# A nanobody against the C-terminal helix of a c-type cytochrome

An arginine projecting from the last helix of the target, a c-type cytochrome from Pseudomonadota, was the landmark of this site. Around it lay a pair of glutamates on another helix, a loop from the N-terminal region and the histidine that ends the chain.

Target sequence: MKRSHWMTVLLLGLMLPAVQSAWSADVVPANSVAKGSAVFHQTCISCHGANGKGMLPGMPDFNNPHGVLTLPETVLEQRITNGYHGGNPPPPIAMPPKGGNSSLTQTDIKNVIAYLRTTFQH

Starting nanobody: QVQLVESGGALVQPGGSLRLSCAASGFTSSPYKMRWYRQAPGKEREWVAGMNGIDGSTSYEDSVKGRFTISRDDARNTVYLQMNSLKPEDTAVYYCNVLSYRNYWGQGTQVTVSS

A model of the two together, with the target as the first chain:
């Protein structure tokens, strides 16, 4: 029964957010979605599809309003960074670390998450 | 610093209309997804309406389709929720949400529909 309370508390959190907010400065500019689109189309699209529905059985559908894109962004980052093979049942192949493109930076990964969320999540 | 500030919540009679506003600041970019949520007493927060920041397409929860309209004014970086034909079941705190890499929430504005 406290969901709205701690969301409000997070926004109204006294001095704590102000004191630590230097690290909470969100630097996701307009070009970060465009860069995320480029990352998606070069690295991710062959498995996840242009429509985000997934090309193999068991892959997540990014359009699912209760699906994987509702997870915390840090979980999404960790899954992309380290690879992921989960689900019940999991898909026949794992998502490789960084989608198989080891040159992706952590900024690239944040950019692709911004692209995925703005494009596919309700 | 990202901030979302809702306004426009009020007490209205059934059948009335109300427009909520959400002023967004601290974002360095568009597009991002803009959404309205609401939370009625004793219920979980629920999605009401969304607008895709890339192409402006909108979507609505079934119970508000045809009555509520999400829109935005890019020049003012403000999102609106026009609510028509209000019913007692629309009584809730309404929250603005912006989705990008992270979720950002406003503090909410109270809408009460009562005779």
């Amino acid at each position: 029964m406290k969901r709205s309370h701690w969301m409000t508390v997070l926004l109204l959190g006294l001095m704590l957010p102000a004191v630590q907010s230097a690290w909470s400065a969100d630097v996701v500019p307009a070009n970060s979605v465009a860069k995320g689109s480029a990352v998606f189309h070069q690295t991710c699209i062959s498995c996840h599809g242009a429509n985000g529905k997934g090309m193999l059985p068991g892959m997540p559908d990014f359009n699912n309003p209760h699906g994987v894109l509702t997870l915390p962004e840090t979980v999404l980052e960790q899954r992309i960074t380290n690879g992921y093979h989960g689900g019940n049942p999991p898909p026949p192949i794992a998502m490789p670390p960084k989608g198989g493109n080891s040159s992706l930076t952590q900024t690239d990964i944040k950019n692709v998450i911004a692209y995925l969320r703005t494009t596919f999540q309700h | 610093q990202v901030q979302l500030v809702e306004s426009g919540g009020a007490l209205v009679q059934p059948g009335g209309s109300l427009r909520l506003s959400c002023a967004a600041s601290g974002f360095t970019s568009s597009p991002y997804k803009m959404r309205w949520y609401r939370q009625a007493p004793g219920k979980e927060r629920e999605w009401v309406a969304g607008m895709n920041g890339i192409d402006g397409s909108t979507s609505y929860e079934d119970s508000v389709k045809g009555r509520f309209t999400i829109s935005r004014d890019d020049a003012r970086n403000t999102v609106y929720l026009q609510m028509n034909s209000l019913k007692p079941e629309d009584t809730a705190v309404y929250y603005c949400n912006v989705l990008s890499y992270r979720n950002y929430w406003g503090q909410g504005t109270q809408v009460t529909v009562s005779s």

All structures and binding effects here are model predictions, and experiments might show something different. Numbering runs sequentially along each chain, without an antibody scheme. Each variant was built on the template, the best design up to that point, and compared with it.

At the start, the binder's CDR3 met that arginine, Arg117, through Leu99 and Tyr101, while its Arg102 formed a salt bridge with target Glu73. In CDR1, binder Thr28 touched target Pro29, and Lys33 and Arg35 hydrogen-bonded to the backbone of the target's tail.

## CDR3 beside Arg117 and Val28

L99I may have made the binder more potent than the starting design. Leu99 in CDR3 had rested on target Arg117 and Gln121, whereas isoleucine kept only Arg117. The pose shifted, and Ile54 in the binder's CDR2 gained a contact with target Val33. Either aliphatic side chain suits the hydrocarbon stem of an arginine, so the benefit may have come from the repositioning. This variant became the template.

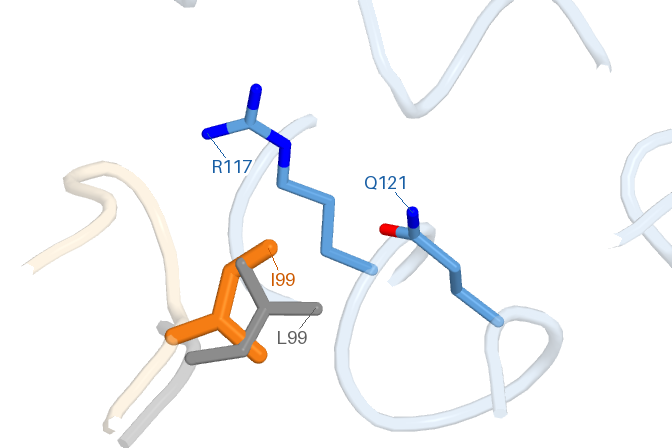
L99I near target Arg117 and Gln121, with the old side chain gray, the new one orange and target residues blue. These views use one predicted model apiece and draw its polar contacts as dashes; the text counts only contacts that most of the models share.

Per the model, S100V probably impaired recognition severely. Ser100 in CDR3 had packed against target Val28, and with valine there no reliable complex emerged. A hydrophobic partner for Val28 looks reasonable, but valine also adds a branch and removes a hydroxyl, and either might have disturbed the loop.

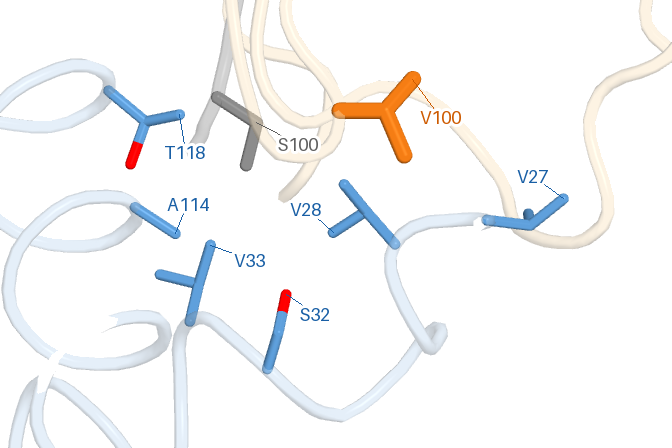
S100V laid onto the template's pose, near target Val28, Ala114 and Thr118.

The predicted affinity with I99Y trailed far behind the template's. Ile99 had lain against target Arg117, and the tyrosine variant could not be placed with confidence. Aromatic rings often stack on arginine, but this position may have had room only for something more compact.

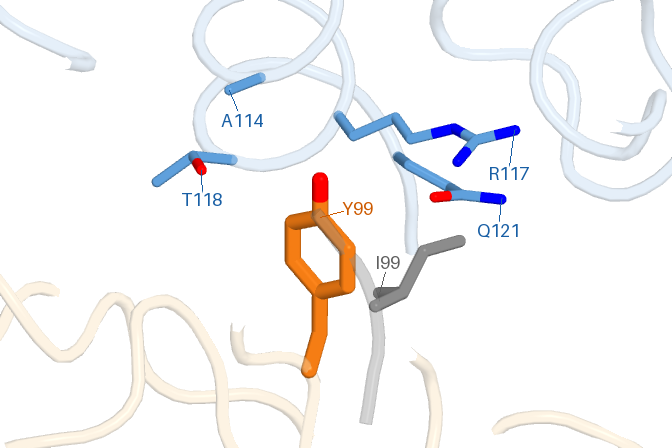
I99Y beside target Ala114, Arg117, Thr118 and Gln121.

S100A was expected to make the binder much less potent. Serine's contact with target Val28 gave way to an uncertain pose. Since alanine is smaller than serine, crowding could not explain both this result and the valine one. The missing hydroxyl was a likelier cause, although it had shown no hydrogen bond to the target.

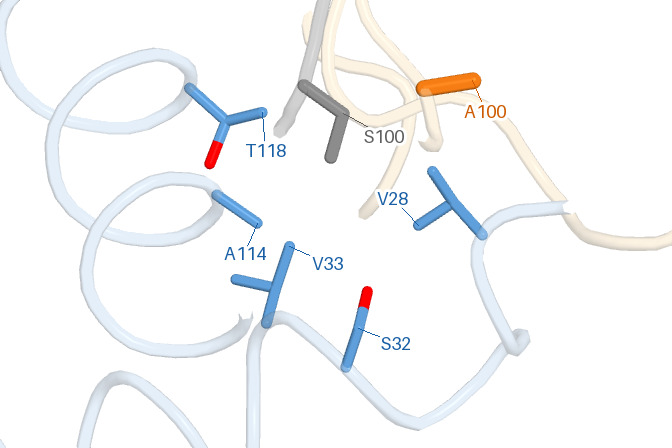
S100A laid onto the template's pose, near target Val28, Val33 and Ala114.

## The aromatic and basic side chains of CDR1 and CDR3

In the model, Y32I probably damaged recognition badly. Tyr32 in CDR1 had also packed on target Val28, and the isoleucine variant found no dependable placement. Hydrophobicity alone seemed insufficient, perhaps because a broad ring covers the valine in a way that a short, branched chain cannot.

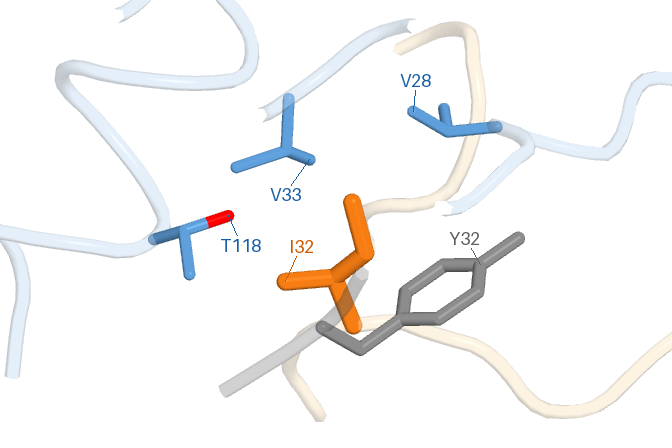
Y32I with target Val28, Val33 and Thr118.

The computed affinity with K33R fell far below the template's. Lys33 in CDR1 had packed on target Thr118 and hydrogen-bonded to the backbone of Thr118 and Gln121, whereas arginine gave no convincing complex. The charge was unchanged, which suggested a matter of shape: lysine's compact amino group may fit among the carbonyls at a helix end where a wide guanidinium does not.

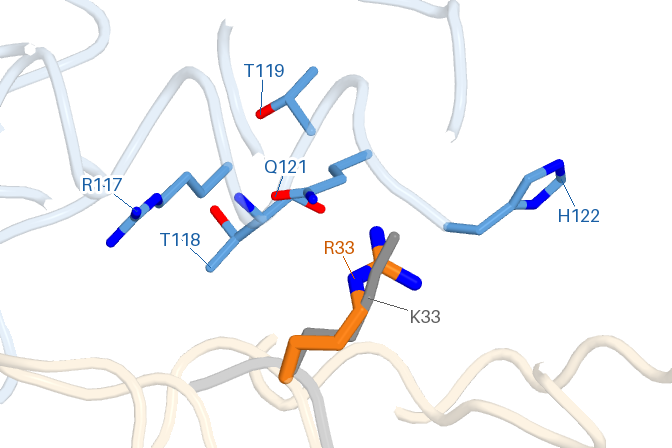
K33R laid onto the template's pose, near target Thr118, Gln121 and His122.

Y101L may have left the binder far less potent. Tyr101 in CDR3 had packed against target Glu73, Lys110 and Ile113, hydrogen-bonding to Glu77 and, through its backbone, to Arg117. With leucine the pose became unreliable. Leucine lacks both the flat ring and the hydroxyl, so it presumably could not span the target's helices in the same way.

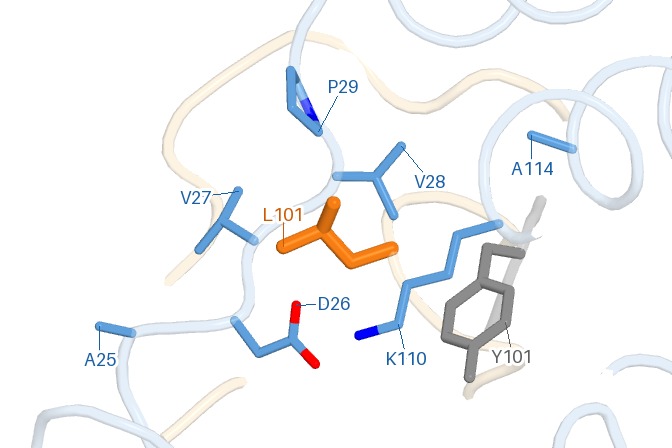
Y101L laid onto the template's pose, near target Val28, Lys110 and Ala114.

## The N-terminal loop and the Val33 patch

According to the model, P31S probably enhanced recognition. Pro31 in CDR1 had simply packed on target Val28 and Ala30, whereas serine hydrogen-bonded to the backbone of Ala30. Proline has no hydrogen-bond donor, so a small polar residue was plausibly a better match for the exposed backbone of this loop. The change was carried forward.

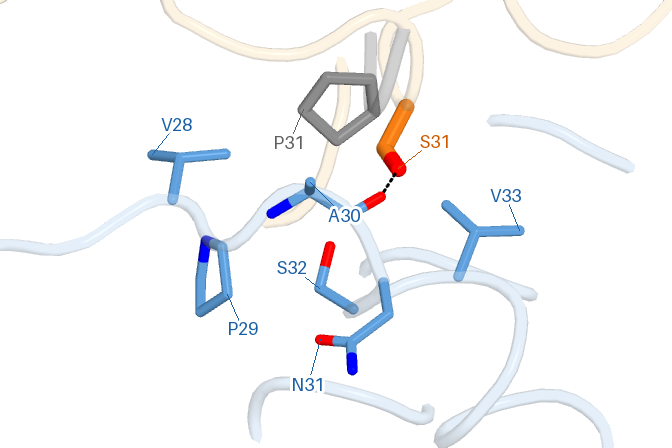
P31S beside target Val28, Pro29 and Ala30.

The predicted affinity with G26E/I54W/I99L exceeded the template's. Binder position 26 made no lasting target contact as either glycine or glutamate. Trp54 kept isoleucine's contact with target Val33 and also reached Thr118, while the restored Leu99 stayed on Arg117. Elsewhere, binder Ser100 picked up packing on target Val28, and Tyr101 on Trp23. The broader indole offered a plausible explanation, but the gain could not be assigned to any single change. All three entered the template.

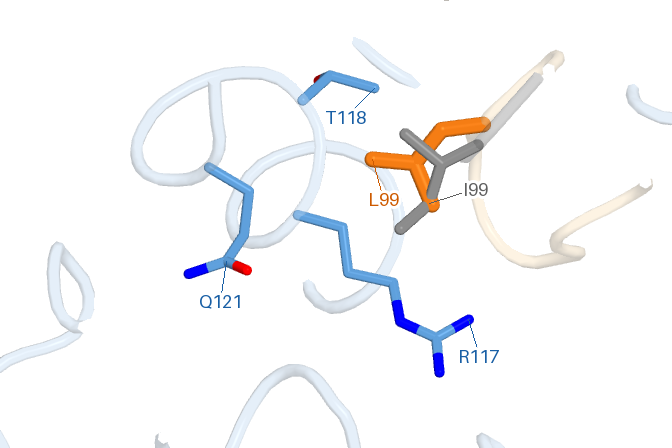
The I99L change beside target Arg117, Thr118 and Gln121.

## Charge and shape along the C-terminal helix

Y101R was predicted to make the binder far less potent. Arginine kept the backbone hydrogen bond to target Arg117 and the packing on Glu73, Lys110 and Ile113. It even added a salt bridge to Glu73 and contacts with Val28 and Ala114. However, it lost Trp23 and Glu77 and brought a positive charge close to Lys110. Repulsion may have contributed, but what this change shared with Y101L was the loss of the ring and its hydroxyl.

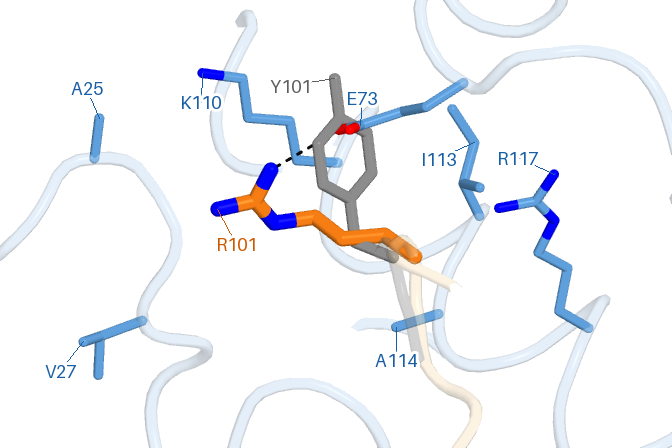
Y101R among target Glu73, Lys110, Ile113 and Arg117.

Per the model, N52D probably weakened recognition sharply. Asn52 in CDR2 had only grazed target Thr118, yet aspartate left the binder without a credible pose. So marginal a contact did not explain the result, though an unpartnered charge at the interface might have been costly.

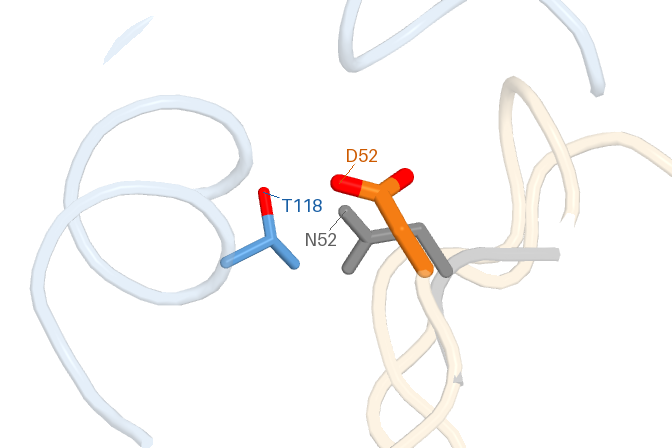
N52D laid onto the template's pose, next to target Thr118.

The affinity expected from S100L lagged far behind the template's. Serine had again been resting on target Val28, and leucine produced no trustworthy arrangement. With valine and alanine, this suggested that the position disfavored nonpolar side chains whatever their size.

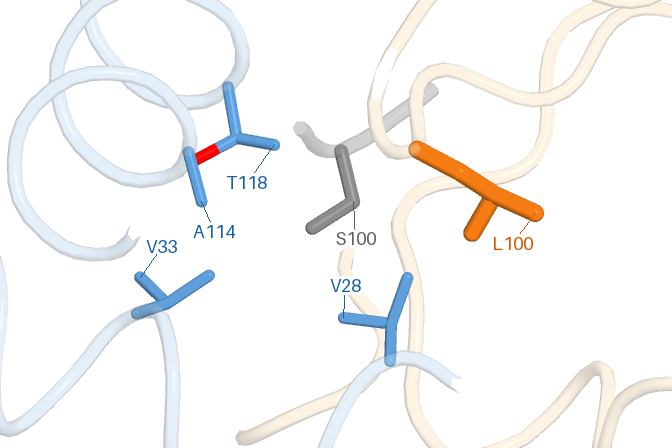
S100L laid onto the template's pose, near target Val28, Val33 and Thr118.

## CDR1 and CDR3 around Val28

Y32P may have rendered the binder much less potent. The tyrosine had packed on target Val28, and the proline variant could not be positioned reliably. Like isoleucine, proline removed the aromatic surface, and it may also have distorted the CDR1 backbone.

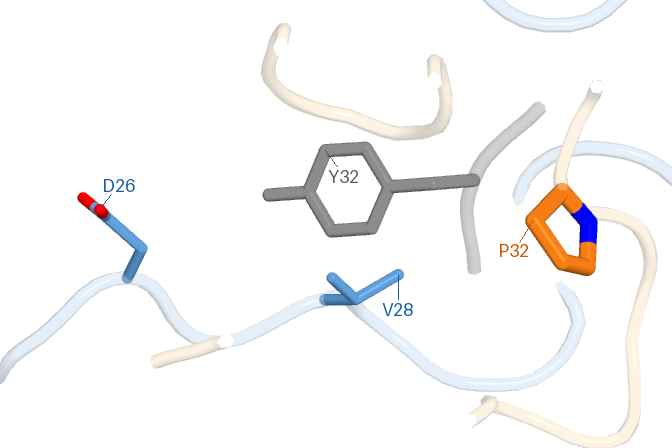
Y32P near target Asp26 and Val28.

In the model, S31D/L99Y/Y101T probably impaired recognition heavily. In this template, Ser31 had packed on target Val28 and hydrogen-bonded to the backbone of Val28 and Pro29. Leu99 had rested on Arg117, and Tyr101 had reached from Trp23 to Glu77. No well-defined complex remained. Tyrosine at 99 and the loss of Tyr101 had each fared badly before, so the variant said little about aspartate at 31.

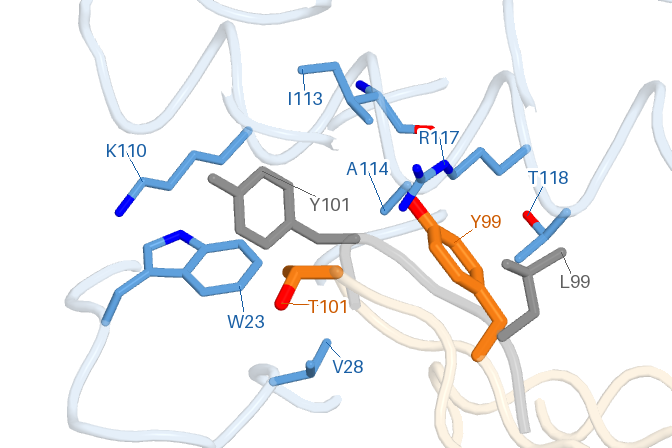
Y101T and L99Y laid onto the template's pose, near target Trp23, Lys110 and Arg117.

The computed affinity with S100G trailed the template's, though by less than with the other replacements of this serine. Glycine gave up target Val28 and only brushed Ala114, Arg117 and Thr118. Binder Tyr32 also lost Val28, and Tyr101 lost Trp23. These wider losses suggested that serine helped to hold the binder's loops in position against the target's N-terminal region.

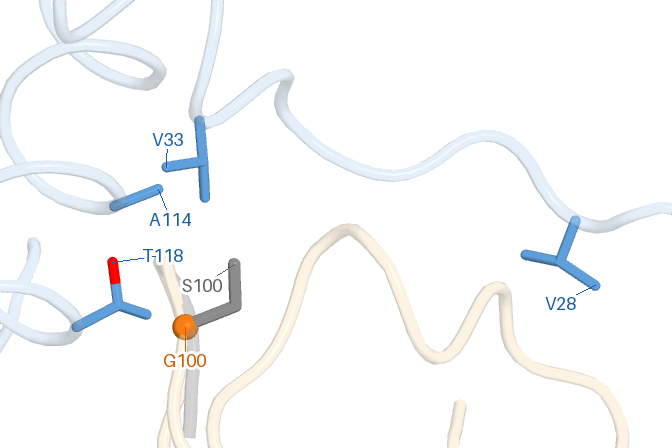
S100G with target Val28, Val33, Ala114 and Thr118.

S31P/W54I/Y101L was expected to leave the binder far less potent. It removed the serine that bonded to the target's loop, the tryptophan on target Val33 and Thr118, and the tyrosine spanning the helices, and no clear pose emerged. Pro31 and Ile54 had both been tolerated in earlier templates, while Y101L had done poorly alone. That made the leucine the main suspect, although it was not isolated here.

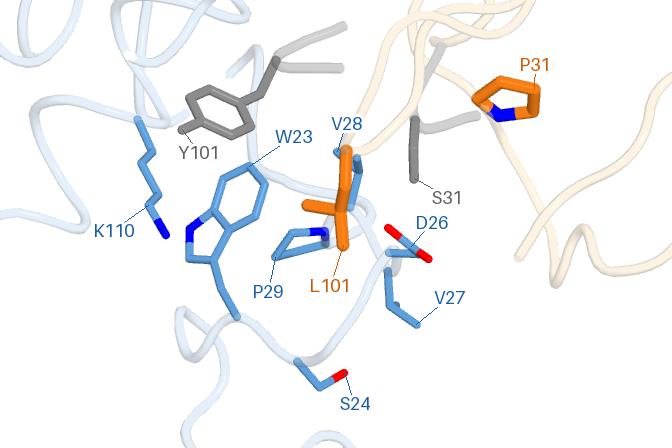
Y101L and S31P laid onto the template's pose, near target Trp23, Val28, Pro29 and Lys110.

According to the model, S30P probably harmed recognition greatly. Serine and proline at this CDR1 position both made only glancing contact with target Ala30. Farther away, binder Trp54 lost target Val33 and Tyr101 lost its packing on Trp23 and Glu77, although Arg102 gained packing on Glu73. A stiffer CDR1 may have altered how the whole binder sat.

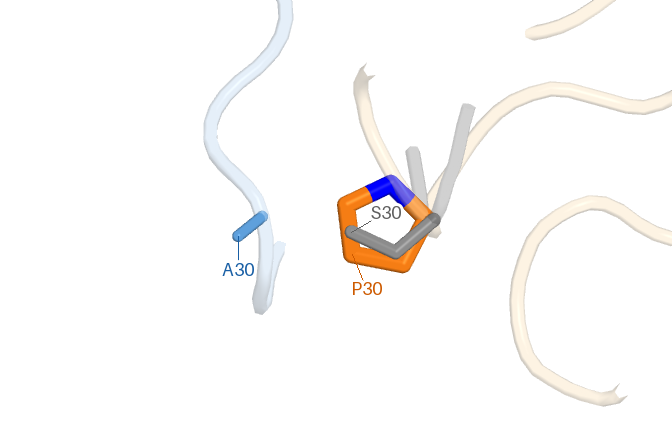
S30P beside target Ala30.

## The assembled interface

The best design was the template formed by G26E/I54W/I99L. It differed from the start by G26E/P31S/I54W, since position 99 had returned to leucine. Its predicted binding was far better than the starting design's, and its interface was modelled with confidence.

Final nanobody: QVQLVESGGALVQPGGSLRLSCAASEFTSSSYKMRWYRQAPGKEREWVAGMNGWDGSTSYEDSVKGRFTISRDDARNTVYLQMNSLKPEDTAVYYCNVLSYRNYWGQGTQVTVSS

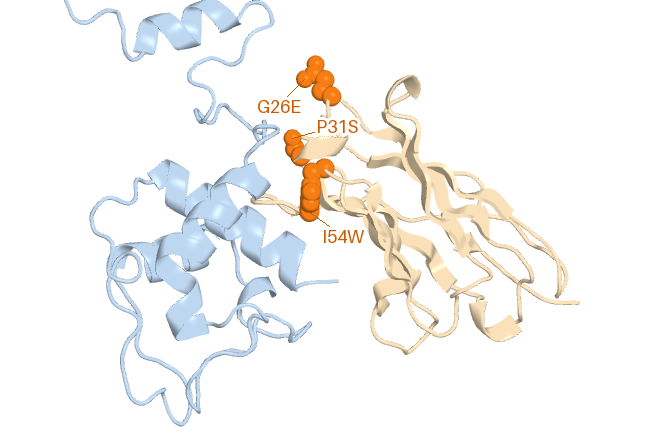
The final complex, with the target pale blue, the binder pale orange and side chains that differ from the start as orange spheres.

Against the target's helices, the predictions favored tyrosine at binder position 101, with its ring among Trp23, Glu73, Lys110 and Ile113, its hydroxyl toward Glu77 and its backbone bonded to Arg117. Position 99 suited leucine or isoleucine against Arg117. At the target's tail, lysine was preferred at binder position 33 for the backbone of Thr118 and Gln121. Binder Arg35 and Trp47 met target His122, and Arg102 paired with target Asp26 and Glu73, but these positions were never varied.

Along the target's N-terminal loop, the predictions favored serine at binder position 31 for backbone hydrogen bonds, with Tyr32 and Ser100 against target Val28. Binder Trp54 covered target Val33 and Thr118, though its benefit was seen only alongside other changes. The model argued against proline at binder position 30, aspartate at 52, tyrosine at 99 and arginine at 33, and against every replacement tried for Tyr32, Ser100 and Tyr101.